# Designing an antibody against a KTSC domain-containing protein

This site on a KTSC domain-containing protein mixes hydrophobic side chains with glutamates and arginines. An antibody has to cover the greasy surface while leaving each nearby charge either a partner or access to water. Every structure here, and every gain, loss or tie, is computed rather than measured.

Target sequence: MLRQRVESSHIATVGYDEEQRIMEIVFRDGRVYHFLEVPPERVLSLLRAESKGRFFNAEIKPDFEYRAVGRRWG

Starting antibody Fv: VH: EVQLQQSGPELVKPGASVKISCKASGYTLVQGFFNWMKQSPEKSLEWIGEINTGSGKTTDNQKFKAKATLTVDKSSSTAYMQLKSLTSEDSAVYYCARELLFYWGQGTSVTVSS VL: DIVLTQSPASLAVSLGQRATISCRASESKTVLGILLLQWYQQKPGQPPKVLIYAAYHLRSGVPARFSGSGSGTDFSLNIHPVEEDDIAMYFCQQYSPLFTTFGGGTKLEIK

H: and L: mark the antibody's heavy and light chains, and residues without a prefix belong to the target. Numbering is sequential along each chain.

At the start, L:Leu32 and L:Ile34 in CDR-L1 cover a patch around Tyr16, while H:Leu100 in CDR-H3 rests against Glu41 and Leu44. A script chooses the edits, and each step applies them to the running best and is compared with it.

## Step 1: CDR-H3

H:Glu99Trp with H:Leu100Gln is predicted to weaken binding greatly, so the starting design stays. H:Glu99 has no stable target contact beforehand, while H:Leu100 lies against Glu41 and Leu44. The variant cannot be placed reliably, so its contacts are unknown. Added bulk or the loss of a hydrophobic side chain could be responsible.

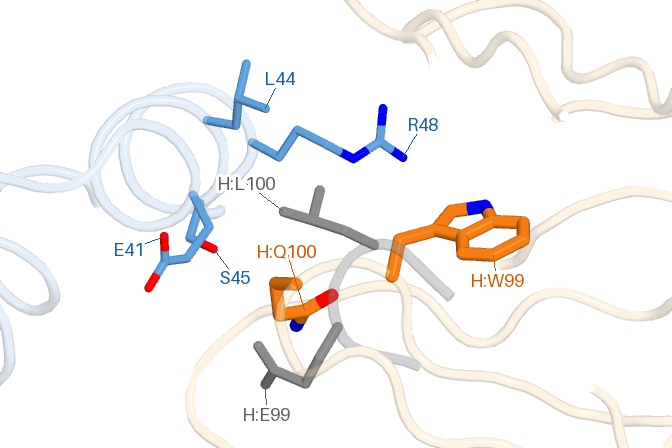
H:Glu99Trp and H:Leu100Gln are overlaid on the earlier pose near Glu41, Leu44 and Arg48, with old side chains gray, new ones orange and target residues blue. Throughout, dashed lines are the polar contacts of just the one model drawn; the discussion ignores those that don't recur across predictions.

## Step 2: CDR-H1

With H:Gln31Leu and H:Gly32Tyr, the design is predicted to bind more tightly and becomes the running best. The glutamine only grazes the target, and the glycine makes no lasting contact. Both replacements pack against Phe55 and Glu59, and the leucine also reaches Arg54. Covering this helix probably outweighs the lost hydrogen bond from H:Tyr27 to Glu59. H:Glu99 also gains a salt bridge to Arg48.

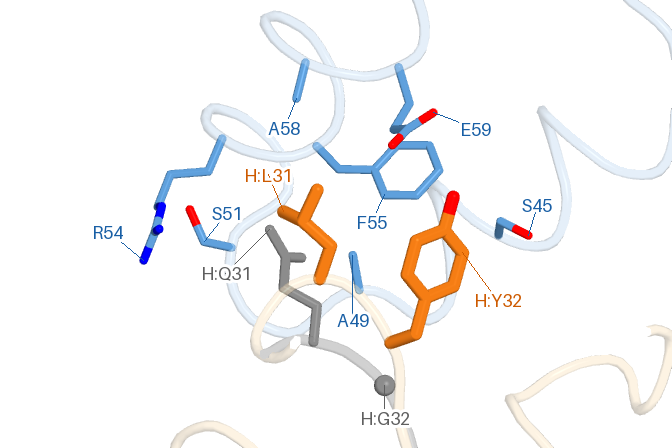
H:Gln31Leu and H:Gly32Tyr are shown with Arg54, Phe55 and Glu59.

## Step 3: CDR-H1 and CDR-L2

H:Val30His and L:Ala54Val come out far behind in the prediction and are dropped. The histidine gives up a faint touch on Arg54, L:Val54 settles onto Pro40, which the alanine only brushes, and H:Leu100 leaves Ser45. These small shifts do not explain so large a loss.

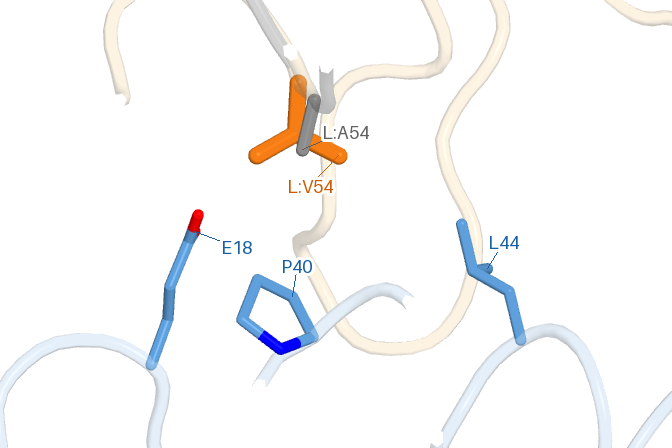
L:Ala54Val is shown with Glu18, Pro40 and Leu44.

## Step 4: CDR-H2 and CDR-H3

H:Gly54Glu and H:Phe102Leu leave predicted binding about the same and are not kept. Where the glycine skims Glu50, the glutamate forms a salt bridge with Arg54 but sits near Glu50's negative charge, so attraction and repulsion may cancel. H:Leu102 preserves the packing on Glu41.

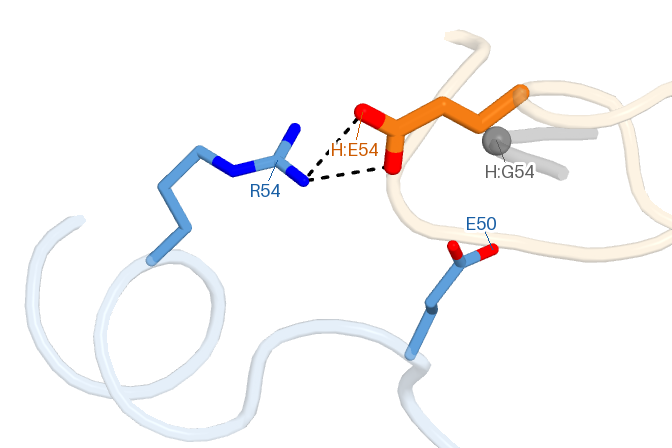
H:Gly54Glu appears beside Glu50 and Arg54.

## Step 5: Heavy loops and light framework

Combining H:Leu31Asn, H:Leu100Met and L:Tyr53Ala is expected to give a weaker binder, and the running best stands. The asparagine loses the packing on Arg54, Phe55 and Glu59, the methionine holds only Leu44, and the alanine no longer covers Pro40 and Glu41. Reduced packing is the likely cause, though no single edit can be blamed.

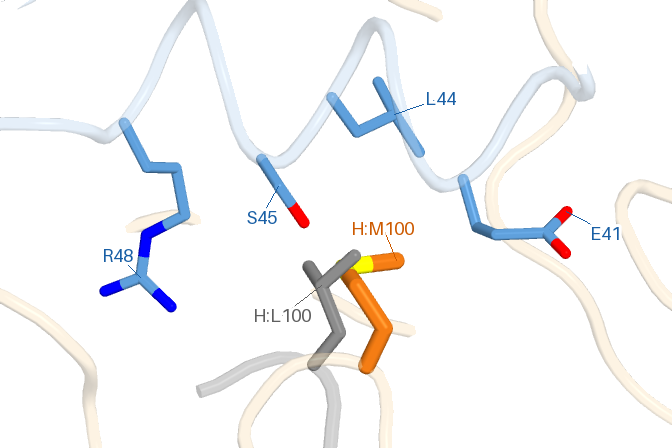
H:Leu100Met is shown with Glu41, Leu44, Ser45 and Arg48.

## Step 6: CDR-H2 and CDR-L2

Together, H:Gly54Leu and L:Tyr56Lys are predicted to strengthen binding, and both carry forward. The leucine turns a glancing contact with Glu50 into packing, without the negative charge tried in step 4. L:Lys56, like the tyrosine, hardly reaches Glu18. The contacts point toward the leucine, but the pair is not separated.

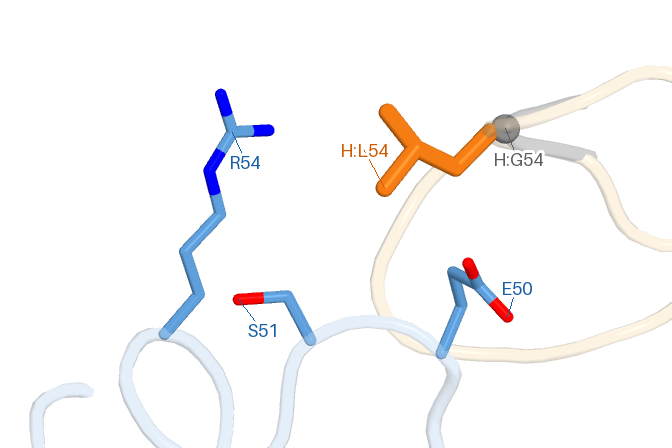
H:Gly54Leu appears with Glu50, Ser51 and Arg54.

## Step 7: CDR-H1 and CDR-L2

H:Phe33Val and L:His57Ser come out about level in the prediction, leaving the running best unchanged. The serine loses the histidine's hydrogen bonds to Glu18 and Arg21, and the valine loses the ring's packing on Glu50. New hydrogen bonding between H:Ser55 and Glu50 may compensate.

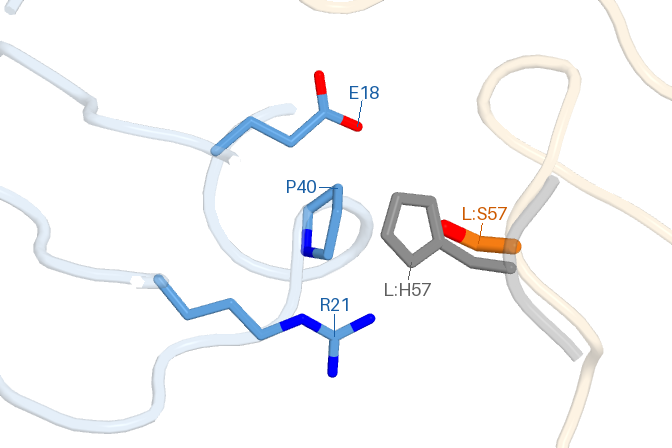
L:His57Ser is shown with Glu18, Arg21 and Pro40.

## Step 8: CDR-H1, CDR-H2 and CDR-L1

H:Phe33Ser, H:Asn52Met and L:Leu35Glu come out ahead in the prediction and join the running best. The serine withdraws from Glu50, while the methionine keeps the asparagine's packing there without its hydrogen bond. H:Leu54 and H:Ser55 gain backbone hydrogen bonds with Glu50, and H:Leu54 reaches Arg54, suggesting a better-seated CDR-H2. Neither L:Leu35 nor L:Glu35 contacts the target consistently.

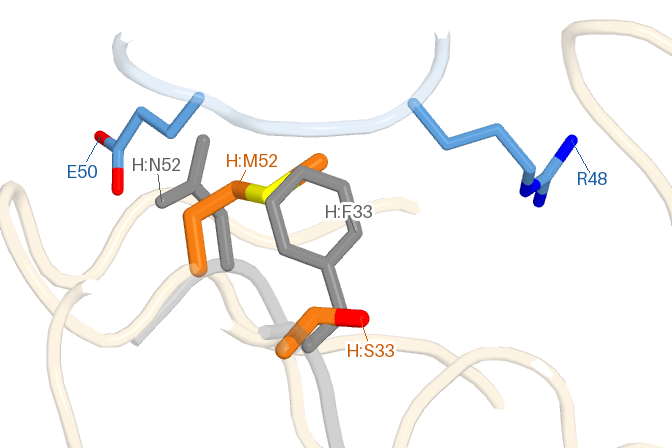
H:Asn52Met and H:Phe33Ser appear with Arg48 and Glu50.

## Step 9: CDR-H3 and CDR-L1

The variant with H:Phe102Pro and L:Leu32Tyr is predicted to bind far more weakly and is discarded. The tyrosine keeps the leucine's partners, adding Val43 and a hydrogen bond to the Val14 backbone. However, L:Ile34 loses Val43, and the proline largely lets go of Glu41. The larger ring may crowd its neighbors, or proline may distort CDR-H3.

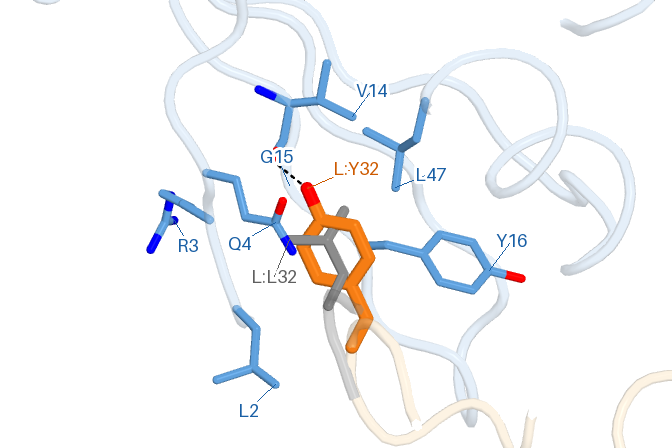
L:Leu32Tyr is shown with Leu2, Val14, Tyr16 and Leu47.

## Step 10: CDR-H1, CDR-H2 and CDR-L3

H:Val30Ile, H:Thr53Ser and L:Tyr95Asp make little difference to predicted binding and are set aside. The aspartate swaps packing on Arg48 for a salt bridge, and the isoleucine firms up contact with Arg54. Meanwhile, H:Ser53 and H:Leu54 lose touch with Glu50, which may offset those gains.

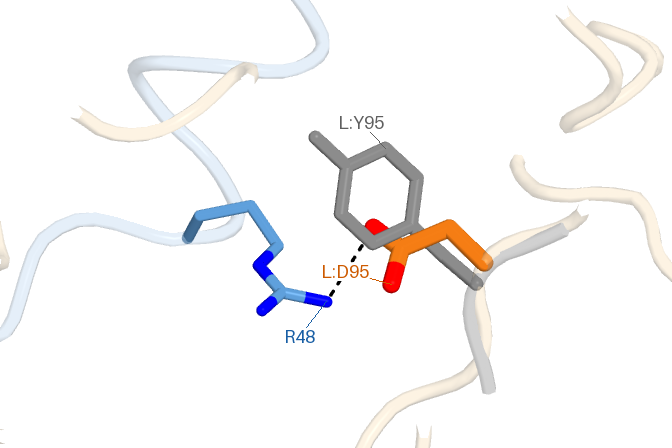
L:Tyr95Asp appears beside Arg48.

## Step 11: CDR-H2, CDR-H3 and CDR-L3

With H:Thr53Ser, H:Glu99Gly and L:Phe99His, the design is expected to bind about as well as the running best, which stays. The glycine removes the salt bridge to Arg48, but H:Leu100 shifts from Glu41 onto Ser45 and Arg48, perhaps filling in. H:Leu54 again loses Glu50, and the light-chain position remains out of contact.

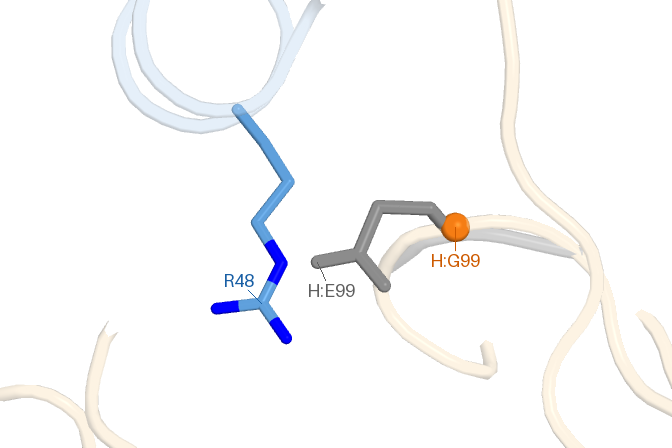
H:Glu99Gly is shown with Arg48.

## Step 12: CDR-H3, CDR-L2 and CDR-L3

H:Glu99Gly, L:Lys56Phe and L:Tyr95Arg are predicted to weaken binding sharply, and none is kept. The glycine and arginine both lose contact with Arg48, the phenylalanine loses a light touch on Glu18, and the salt bridge from L:Arg59 to Glu41 breaks. Since step 11 tolerates the glycine, repulsion between L:Arg95 and Arg48 is a plausible cause, although the phenylalanine may contribute.

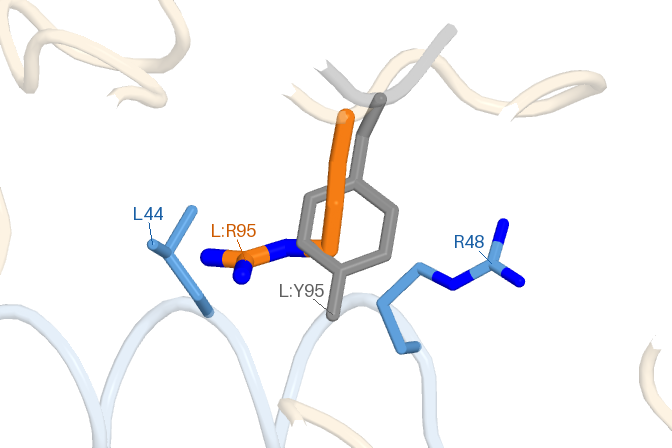
L:Tyr95Arg appears with Leu44 and Arg48.

## Step 13: CDR-L1 and light framework

Pairing L:Leu32Tyr with L:Tyr53Trp is expected to make a much weaker binder, so the running best holds. The tryptophan retains Pro40 and Glu41, but L:His57 loses its hydrogen bond to Arg21. As in step 9, L:Tyr32 bonds to the Val14 backbone and reaches Val43 while L:Ile34 loses it. The repeat suggests that tyrosine fits poorly here, though neither step tests it alone.

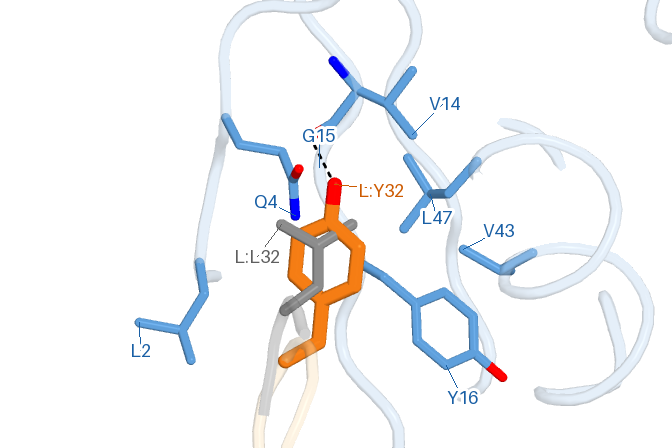
L:Leu32Tyr is shown with Val14, Tyr16, Val43 and Leu47.

## Step 14: CDR-L2 and CDR-L3

L:His57Asn and L:Leu98Thr roughly tie with the running best in the prediction and are not adopted. The asparagine keeps the hydrogen bond to Arg21 but gives up Glu18 and Pro40, again suggesting that the histidine is replaceable. Neither L:Leu98 nor L:Thr98 engages the target steadily.

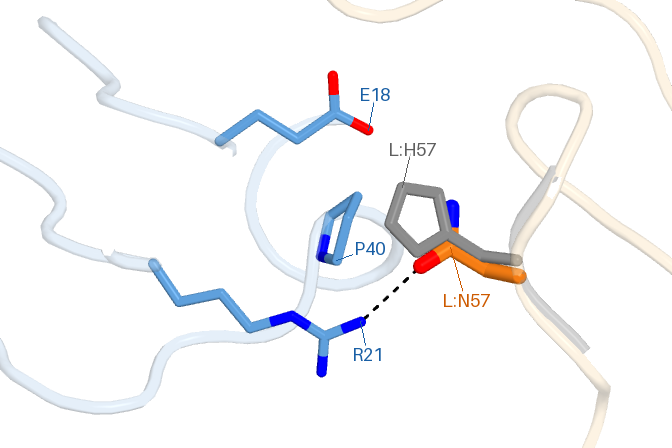
L:His57Asn appears with Glu18, Arg21 and Pro40.

## Step 15: CDR-H2 and CDR-L3

After H:Thr53Ile, H:Leu54Ile and L:Tyr95Val, predicted binding is essentially unchanged, and the running best remains. H:Ile53 gains a backbone hydrogen bond with Glu50, while H:Ile54 holds Glu50 but loses Arg54. The valine scarcely reaches Arg48, so the tyrosine's packing there seems dispensable.

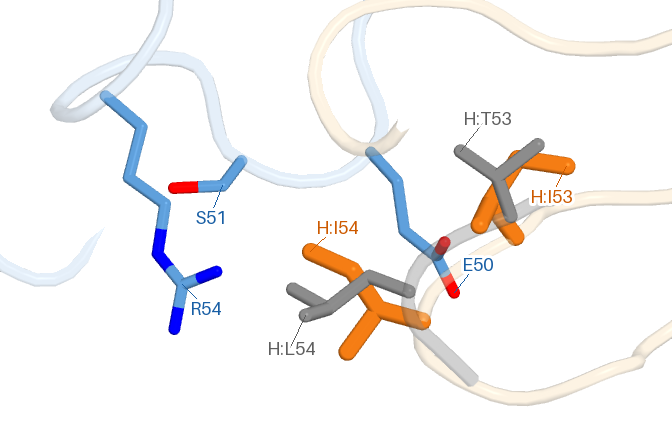
H:Thr53Ile and H:Leu54Ile are shown with Glu50, Ser51 and Arg54.

## What this target wants

The overall best is the design from step 8, predicted to bind far more tightly than the start. It carries H:Gln31Leu, H:Gly32Tyr, H:Phe33Ser, H:Asn52Met, H:Gly54Leu, L:Leu35Glu and L:Tyr56Lys.

Final sequence: VH: EVQLQQSGPELVKPGASVKISCKASGYTLVLYSFNWMKQSPEKSLEWIGEIMTLSGKTTDNQKFKAKATLTVDKSSSTAYMQLKSLTSEDSAVYYCARELLFYWGQGTSVTVSS VL: DIVLTQSPASLAVSLGQRATISCRASESKTVLGIELLQWYQQKPGQPPKVLIYAAKHLRSGVPARFSGSGSGTDFSLNIHPVEEDDIAMYFCQQYSPLFTTFGGGTKLEIK

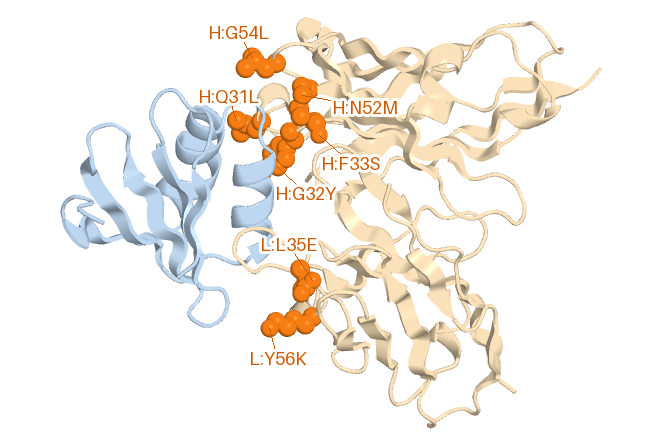
The final complex shows the target in pale blue and the antibody in pale orange, with side chains that differ from the start as orange spheres.

The predictions favor broad, closely fitted packing. In the heavy chain, that means a leucine and an aromatic ring at H:31 and H:32 over Phe55, and leucine at H:100 against Leu44. Around Glu50, they favor nonpolar side chains at H:52 and H:54, supported by backbone hydrogen bonds. In the light chain, they favor keeping aliphatic L:Leu32 and L:Ile34 on the Tyr16 patch and L:Tyr53 over Pro40 and Glu41.

New salt bridges bring no clear predicted gain, and L:57 accepts smaller polar residues. L:95 tolerates tyrosine, aspartate or valine near Arg48. The predictions argue against arginine there, tyrosine at L:32, proline at H:102, and polar replacements for the leucines at H:31 and H:100. Because every step combines edits, each of these preferences remains an inference.